# Fitting a nanobody to a flavobacterial C40 peptidase

Greasy side chains gain from being buried, while polar ones pay for leaving water unless they find a partner. The site considered here, on a C40 family peptidase from Flavobacteriia (possibly a single domain of it), mixes both kinds: leucines and aromatic rings lie among amides and other polar groups, across helices and loops. A binder has to accommodate both at once.

The target sequence: MTNIQLFLKNILLKRIVVSFFFSTIIFFNSFTQENSLLDTLKKANNSNQVDVLITYAKKYLGTPYRSAGTTPSGFDCSGFISFVFSNFGIPLVHSSYGMAEFGETVKLADIRPGDLMFFKGRNVNSSRIGHVAMVVDVKEDGIYFIHSSSSNGVIINNFKTSKYYIARYVTTKRLDFGQKFQKK

The starting binder, a 124-residue nanobody: QVQLVESGGGLVQAGGSLKVSCAASGRGVSRSILAWFRQAPGKEREFVSGIGVHGGTQYADSVKGRFTISRDNTKNTVSLQMDSLKPEDTAVYYCAAIVWVVGRGRTFEATAYWGQGTQVTVSS

Predicted starting complex, target first:
Amino acid sequence: MTNIQLFLKNILLKRIVVSFFFSTIIFFNSFTQENSLLDTLKKANNSNQVDVLITYAKKYLGTPYRSAGTTPSGFDCSGFISFVFSNFGIPLVHSSYGMAEFGETVKLADIRPGDLMFFKGRNVNSSRIGHVAMVVDVKEDGIYFIHSSSSNGVIINNFKTSKYYIARYVTTKRLDFGQKFQKK
Amino acid sequence: QVQLVESGGGLVQAGGSLKVSCAASGRGVSRSILAWFRQAPGKEREFVSGIGVHGGTQYADSVKGRFTISRDNTKNTVSLQMDSLKPEDTAVYYCAAIVWVVGRGRTFEATAYWGQGTQVTVSS
């Protein structure tokens, strides 16, 4: 037990990662595929954890929408996101507006994979959050997000080409996975 | 809070099979990542396999295709079926659980729990 706590602390202290090496993601395919549950344990804002989350989320593309749904038989928007995170034990609340209370606000210009995008519901004139998605890729031609949509189920859409979601955009949040471990 | 008890270790000949199991109890076990690590004499403890709450699995390269992890959330057990065993698989096998909670400032914090280990010996 002491050795594992020390191991996790050392991994967390090596927070040197991500933003400088964005262009080398392809060569990390074997590295990210070797992204084990141990790498998930490294969790201190490590981009490898984000890749694991995104890969897991993509397994559910095509799953139908279901109001209040939280399982692969059907998801609502926050049910999908909470389900993906719960596989890794991360306890997101099943509520898009509740999820928006977590993390740091991120400008659209600084958005990156793993960030959560929040949108208004059906009423574009209301500022109430009613939808949530996770960013899976950022390219010159757009911001790609995965979500459970009421019309198409779990699908990836491009923010830049979606008038519906552009009109409804509220905020982006970047979740923070704390560095400190609770001692037993 | 979390207790992990391994069982099923023993002596087996190379090429044989063995199943180790871990009974998990305590708060947060049902929403924890469960994993197997092993430690051979004179070596550091190394990751073997892990399984997420919804059944997503991961394996070390050295065991892929030979070992199968599974979990039973109704019994709170995680098992490792080990086939085509080699002398190099000889080690103490440890069960681990990772439990996440919402921490201060709406962050996510994790605690790791370990079992006492079970010996697996593969004779040539």
């Amino acid at each position: 037990m002491t050795n594992i706590q020390l191991f996790l602390k050392n991994i967390l202290l090596k927070r040197i990662v991500v933003s400088f090496f964005f262009s080398t993601i392809i060569f990390f395919n074997s590295f990210t595929q070797e992204n084990s549950l141990l790498d998930t344990l490294k969790k201190a804002n490590n981009s490898n954890q984000v890749d694991v989350l995104i890969t897991y989320a993509k397994k559910y593309l095509g799953t139908p929408y279901r109001s209040a749904g939280t399982t692969p038989s059907g998801f609502d928007c926050s049910g999908f996101i909470s389900f993906v995170f719960s596989n890794f034990g991360i306890p997101l609340v099943h509520s898009s507006y509740g999820m928006a209370e977590f993390g740091e606000t991120v400008k659209l210009a600084d958005i990156r994979p793993g960030d959560l995008m929040f949108f208004k519901g059906r009423n574009v004139n209301s500022s109430r959050i009613g939808h949530v998605a996770m960013v899976v890729d950022v390219k010159e031609d757009g911001i790609y997000f995965i979500h459970s949509s009421s019309s198409n189920g779990v699908i990836i859409n491009n923010f830049k080409t979606s008038k519906y979601y552009i009109a409804r955009y509220v905020t982006t949040k970047r979740l923070d996975f704390g560095q400190k471990f609770q001692k037993k | 809070q979390v207790q992990l008890v391994e069982s099923g270790g023993g002596l087996v000949q190379a090429g044989g099979s063995l199943k180790v199991s871990c009974a998990a109890s305590g708060r947060g076990v049902s929403r924890s990542i469960l994993a197997w690590f092993r430690q051979a004499p004179g070596k550091e403890r190394e990751f073997v396999s892990g399984i997420g709450v919804h059944g997503g699995t991961q394996y070390a390269d050295s065991v892929k295709g030979r070992f199968t992890i599974s979990r039973d959330n109704t019994k709170n057990t995680v098992s490792l079926q080990m086939d085509s065993l080699k002398p190099e698989d000889t080690a103490v096998y440890y069960c681990a659980a990772i439990v996440w909670v919402v921490g201060r400032g709406r962050t996510f914090e994790a605690t790791a729990y370990w079992g006492q280990g079970t010996q697996v010996t593969v004779s040539s």

All structures and changes in binding described here come from computation, not experiment. Residues are numbered sequentially along each chain, rather than by an antibody scheme. Each trial edits the template, meaning the best design so far, and is compared with it.

## Loop positions in CDR2 and CDR3

The starting nanobody cannot be placed reliably on the target, so its residues have no known partners. Trial 1 makes V53Y in CDR2, exchanging a small branched side chain for a large aromatic one. Predicted binding is about the same, and the template stays. The placement remains uncertain, leaving no contacts to interpret.

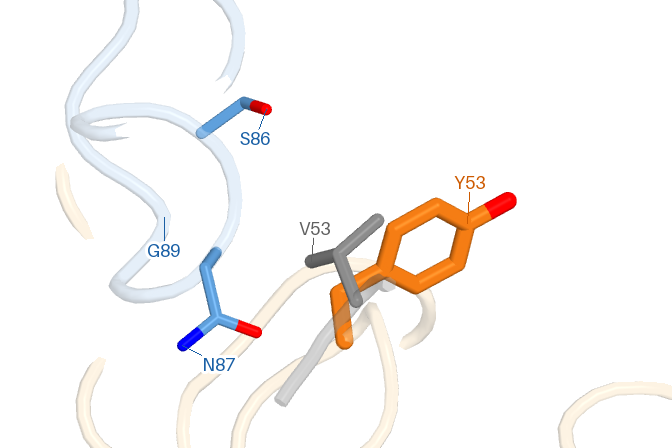
V53Y near target S86, N87 and G89, with the old side chain in gray, the new one in orange and target residues in blue. In every panel, a dashed line is a polar contact in that particular model; only those that persist from model to model count as bonds in the text.

Trial 2, F108S, replaces a CDR3 phenyl ring with a small hydroxyl-bearing group. The edit is predicted to impair binding and is dropped. No dependable complex emerges, though the loss of hydrophobic surface is a plausible cause.

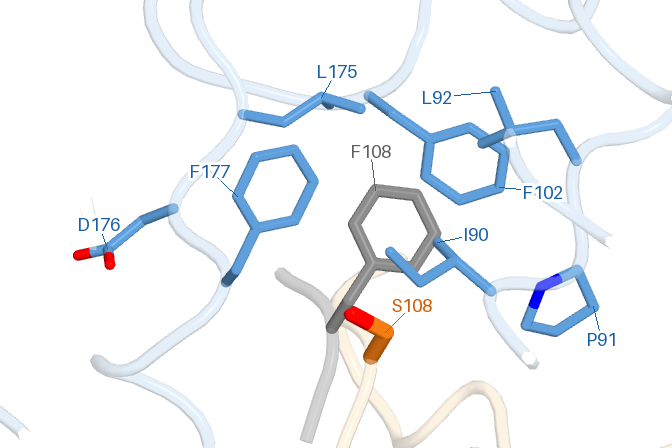
F108S with target residues including I90, P91, L92, F102 and L175.

Trial 3 makes R106V, also in CDR3, trading a long, charged side chain for a short, greasy one. This variant underperforms in silico and is set aside. With its position unresolved, the effects of charge and shape cannot be separated.

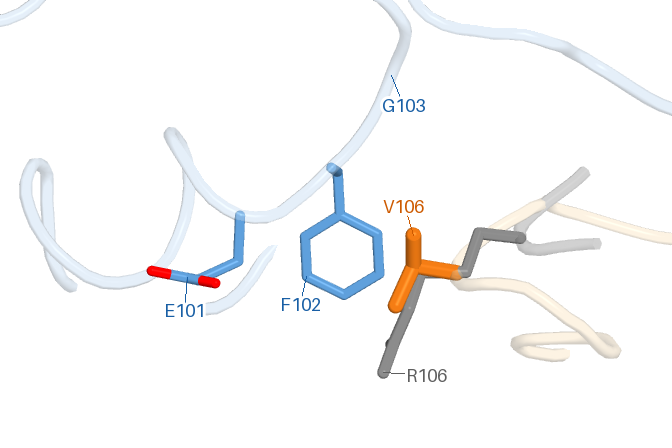
R106V beside target E101, F102 and G103.

In trial 4, I51V shortens a CDR2 side chain by one carbon. The edit is predicted to be tolerated, but brings no gain and is not kept. The binding mode is still undefined.

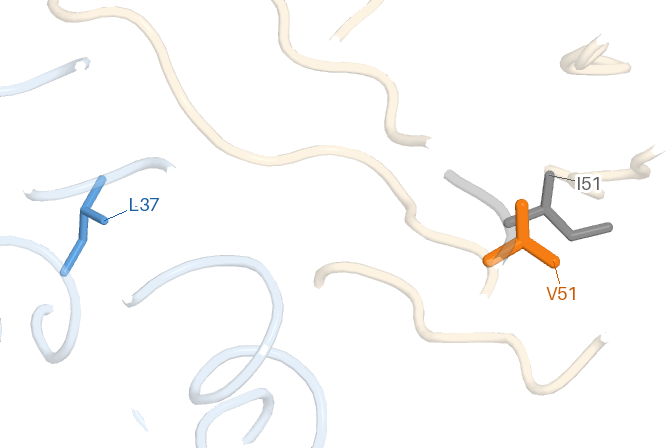
I51V with target L37.

Trial 5 puts a longer, more flexible side chain into CDR3 with V102M. By the model, the variant is less likely to bind, so the valine stays. No reliable contacts are available to explain why.

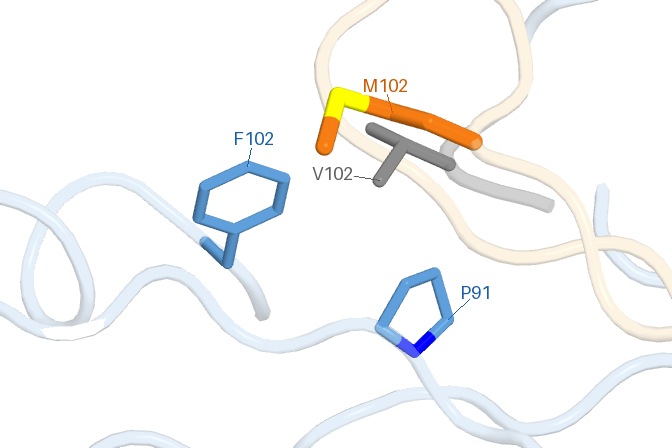
V102M near target P91 and F102, with the old binder laid onto the new pose.

Trial 6 returns to the CDR3 phenylalanine with F108I, keeping the position hydrophobic but making it branched. Predicted binding is weaker, and the edit is discarded. The placement is again uncertain. Taken with the serine result, this suggests that greasiness alone is insufficient here, and that reach or shape matters too.

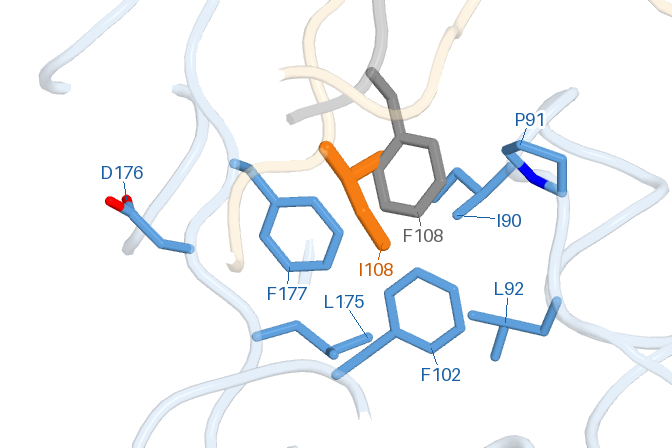
F108I with target residues including I90, P91, L92, F102 and L175.

## CDR1, the base of CDR2 and the edge of CDR3

Trial 7, A35L, enlarges an alanine at the end of CDR1, whose partners are likewise unknown. The edit is predicted to improve binding, and the variant becomes the template. The complex now has a credible arrangement, yet binder L35 makes no consistent contact with the target. Its effect may be indirect, perhaps through supporting the neighboring loops.

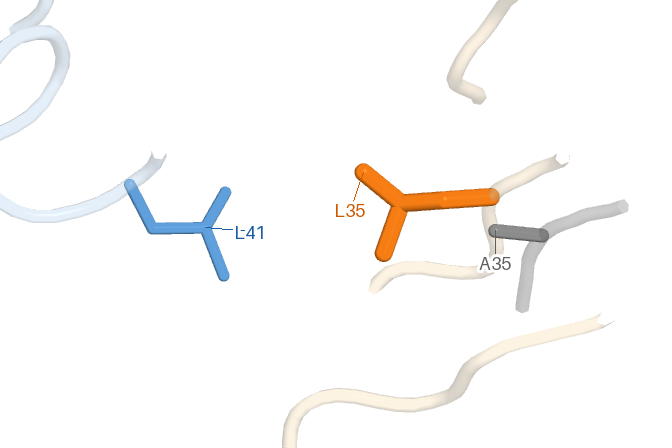
A35L with target L41.

In this template, binder R106 rests against target E101 and F102. Trial 8 makes R106H. Predicted binding hardly changes, and the edit is not adopted. Histidine lies against the same residues, while the binder shifts and loses the contacts of its T107 and F108 backbone with target D176. Since histidine serves where valine fell short earlier, a flat side-chain end may matter more here than a full positive charge.

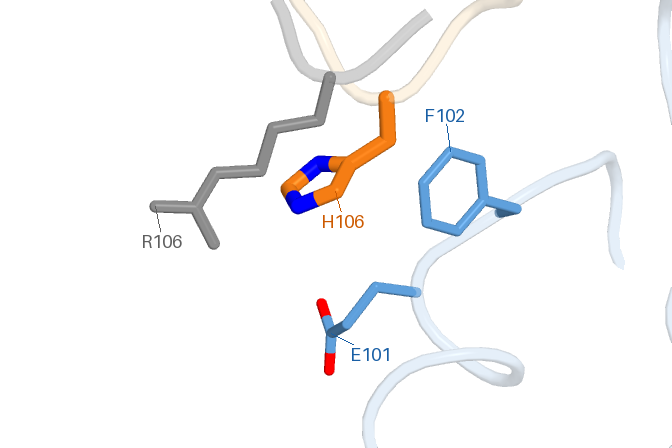
R106H beside target E101 and F102, with the old binder laid onto the new pose.

Trial 9 makes G50Q at the base of CDR2, where the glycine has no lasting target contact. Predicted binding is much stronger, and this edit joins A35L in the template.

Binder Q50 only grazes target Q49 and F88, but the nanobody settles differently. The backbone of its G56 now hydrogen-bonds to target N87, and its Q58 meets target V52. Meanwhile, CDR3 gives up contacts with target D176 and K180. The gain probably comes from seating CDR2 against the target's helices, more than from the glutamine's own light contacts.

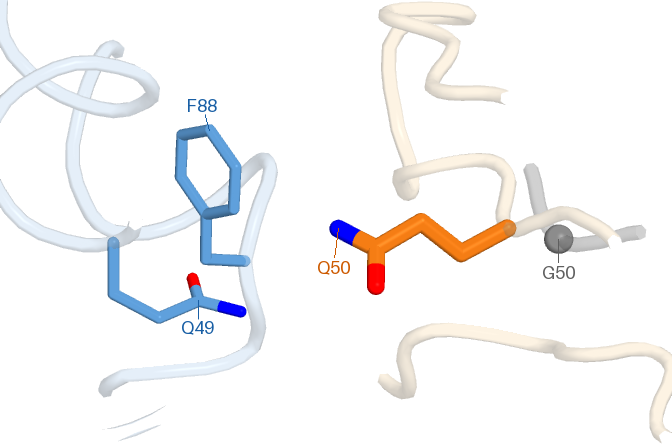
G50Q near target Q49 and F88.

Trial 10, R31T, shortens and neutralizes a CDR1 residue that just brushes target G89. The variant performs much like the template in silico and is not retained. Threonine brushes the same glycine, and a shift brings binder F47 against target A44. This peripheral position seems to need neither arginine's length nor its charge.

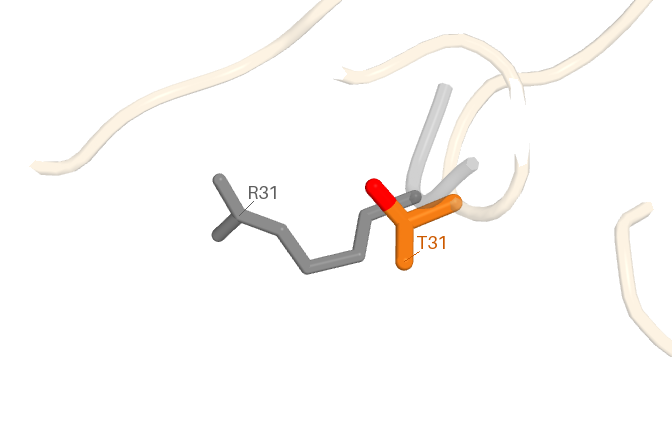
R31T, with no target residue close enough to be drawn.

## CDR2 and the middle of CDR3

Trial 11 combines G52I/R106Y/T107V. In the template, binder G52 lightly touches target N87. Binder R106 lies against target E101 and F102, now forming a salt bridge with the glutamate, and binder T107 skims target F102.

The combination is predicted to be severely damaging and is rejected. The variant no longer has a reliable placement. Isoleucine may crowd CDR2 or disfavor a backbone shape that glycine allows, but none of the edits is tested alone.

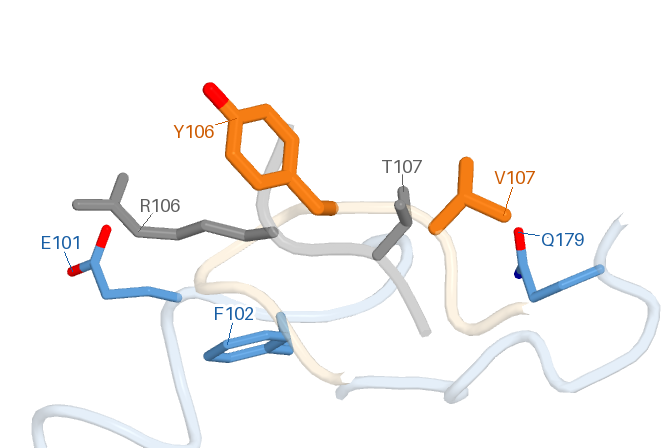
R106Y/T107V near target E101, F102 and Q179, with the variant laid onto the earlier design's pose.

Trial 12 makes G56V/R106H/T107S. It alters the same CDR3 pair along with the CDR2 glycine whose backbone hydrogen-bonds to target N87. This variant outperforms the template by a wide margin in silico, and all three edits are carried forward.

Binder V56 packs against target Y56 and N87 in place of the glycine's hydrogen bond. As the nanobody shifts, its H54 gains a hydrogen bond to target Y56 and nestles against that ring and S86. Binder H106 keeps contact with target E101 and F102 without the salt bridge, and binder S107 still only skims F102. A closer CDR2 fit is a reasonable explanation, especially as R106H was neutral on an earlier template, but the credit belongs to the set.

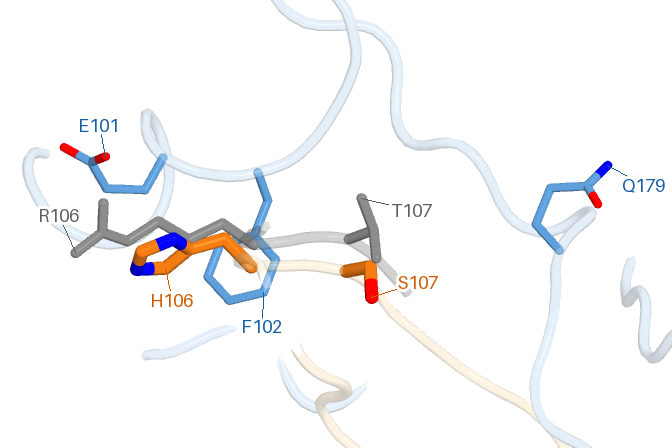
R106H/T107S near target E101, F102 and Q179.

Trial 13, H106F, changes the ring that lies against target E101 and F102. The edit is predicted to be tolerated without advantage, so histidine stays. Phenylalanine keeps both partners. With a shift in position, the backbone of binder A110 hydrogen-bonds to those of target K180 and Q182, and binder T111 reaches target K184. These additions bring no net predicted gain, a reminder that extra contacts need not make a better design.

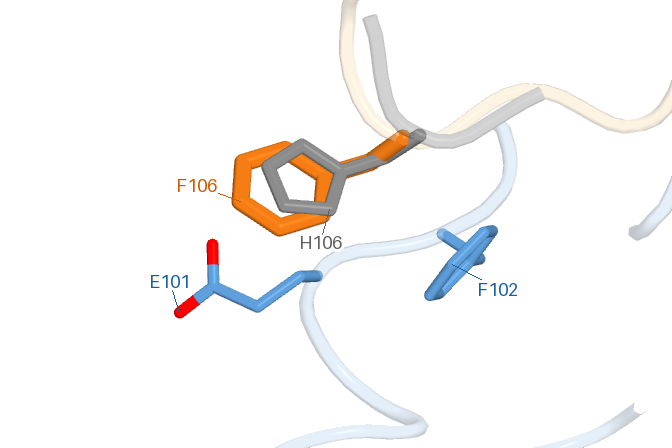
H106F beside target E101 and F102.

## Around the target's leucines and aromatic rings

Trial 14 makes I33F/G52N/I98P, one edit in each CDR. Binder I33 packs against target F88, binder G52 sits lightly against target N87, and binder I98 covers target L41.

By the model, this variant is far less likely to bind, and it is discarded. Its placement becomes uncertain. A bulkier ring could disturb the fit at target F88, and proline could distort the base of CDR3. Both variants that replace binder G52 fare very poorly, which casts suspicion on that change without isolating it.

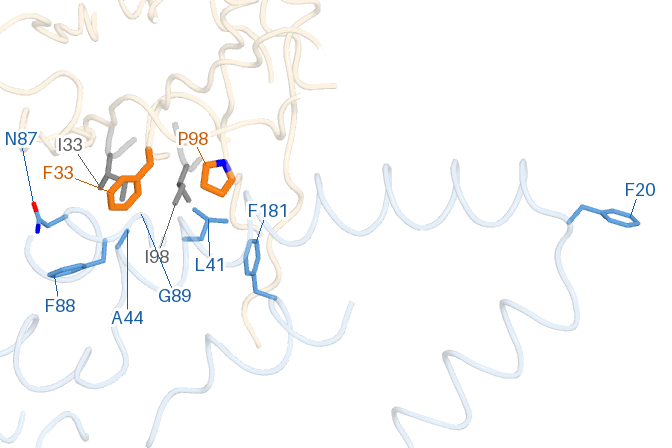
I33F/I98P with target residues including L41, A44, N87 and F88.

Trial 15 makes F108M/E109D/T111R in CDR3. Binder F108 sits among target I90, P91, L92, F102 and L175. Binder E109 leans on target F181, while binder T111 has no consistent partner. Predicted binding is essentially unchanged, and the template stands.

In a shifted complex, methionine keeps the ring's partners except target L92. Binder D109 trades the F181 contact for a salt bridge with target K180, and binder R111 finds no steady partner. Long, unbranched methionine may fill this patch in a way that serine and isoleucine cannot, although the accompanying edits could mask a cost.

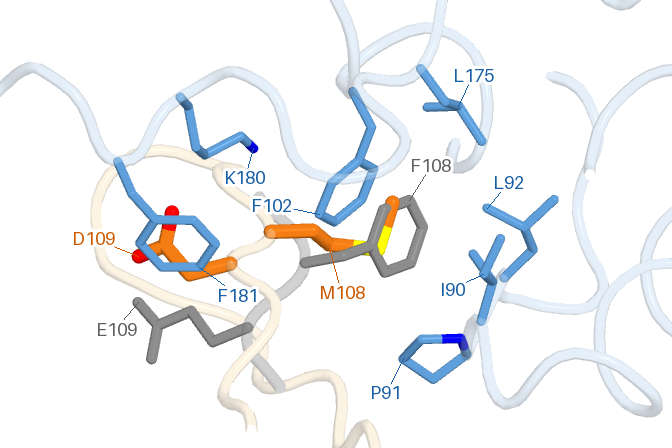
F108M/E109D with target residues including I90, P91, L92, F102, L175, K180 and F181.

Trial 16 combines H54F/V101G/R104Y. Binder H54 hydrogen-bonds to target Y56 and S86, packs against them and against F83 and N87, and forms a backbone hydrogen bond with N87. In CDR3, binder V101 grazes target P91, and binder R104 makes no lasting contact. The set is predicted to impair binding sharply and is dropped.

Although the nanobody shifts, its F54 preserves the packing and the backbone bond. A phenyl ring, however, cannot reproduce histidine's hydrogen bonds to target Y56 and S86, and covering those hydroxyls without partnering them is a likely cost. Binder G101 still grazes target P91 and binder Y104 has no steady contact, but either could contribute by changing the shape or flexibility of CDR3.

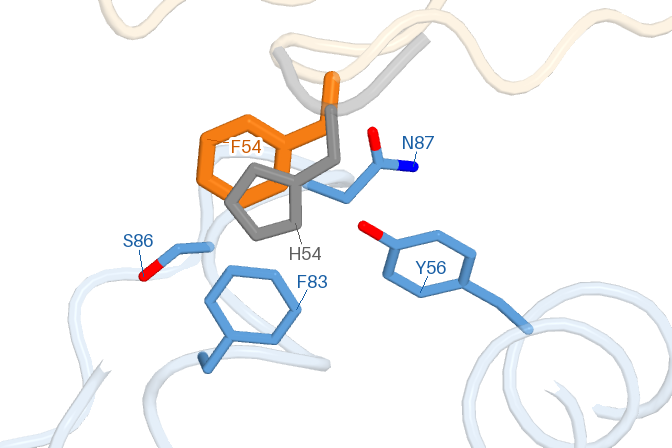
H54F among target Y56, F83, S86 and N87.

Trial 17 makes V102N/A110V/A112L in CDR3. Binder V102 packs against target F102, binder A110 lightly touches target L38 and F181, and binder A112 rests on target L38. Predicted binding is weaker, and the edits are not kept.

The binder shifts, and its N102 only skims target P91 and F102. Binder V110 brushes target K180, F181 and Q182, while binder L112 has no consistent contact. Looser packing at both target F102 and L38 probably contributes. Alongside the earlier methionine result, this hints that binder position 102 suits a compact, nonpolar side chain.

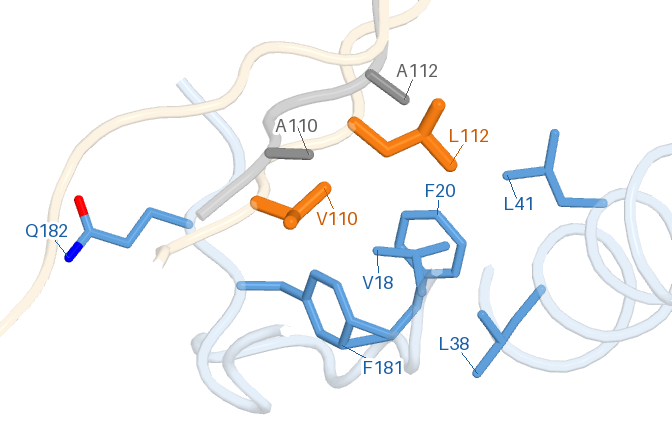
A110V/A112L with target residues including L38, L41, F181 and Q182.

## The assembled interface

The best design overall comes from trial 12 and carries A35L/G50Q/G56V/R106H/T107S. Its predicted binding is far stronger than that of the starting nanobody, and its interface is modelled with confidence.

Its sequence: QVQLVESGGGLVQAGGSLKVSCAASGRGVSRSILLWFRQAPGKEREFVSQIGVHGVTQYADSVKGRFTISRDNTKNTVSLQMDSLKPEDTAVYYCAAIVWVVGRGHSFEATAYWGQGTQVTVSS

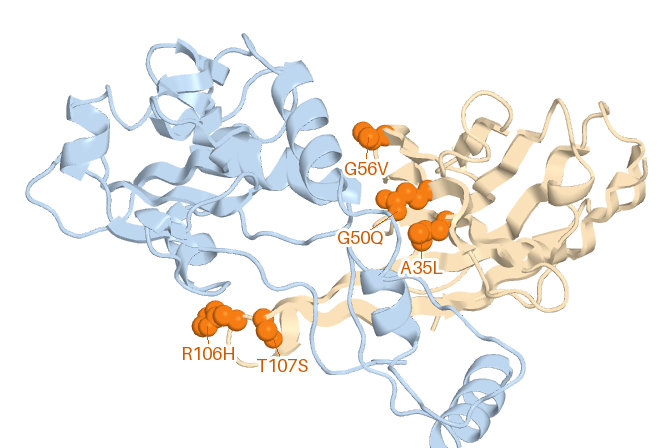
The whole final complex, with the target in pale blue, the binder in pale orange and side chains that differ from the start as orange spheres.

The predictions favor a CDR2 that pairs polar groups while packing closely. Binder H54 offers a ring able to hydrogen-bond with target Y56 and S86, and binder V56 adds a compact hydrophobic contact beside it. The backbone of binder V53 bonds to target N87, and the glutamines at binder positions 50 and 58 both hydrogen-bond to target Q49.

In CDR3, they favor a large hydrophobic side chain at position 108, such as phenylalanine or possibly methionine, over target I90, P91, F102 and L175. Binder V102 and a flat group at position 106 meet target F102, and a salt bridge to target E101 appears optional. Binder W100 covers target G89, I90 and F177, though it is never varied.

Nonpolar contacts complete the modelled interface. Binder I33 meets target F88, binder F37, I98 and W114 gather on target L41, and the small binder A112 fits against target L38. Leucine is favored over alanine at binder position 35 despite showing no steady target contact.

The predictions argue against serine or isoleucine at binder position 108, valine at 106 and methionine at 102. With less certainty, since these edits come in groups, they also discourage replacing binder G52, removing the hydrogen-bonding ability of H54, putting proline at 98, making 102 polar or enlarging A112.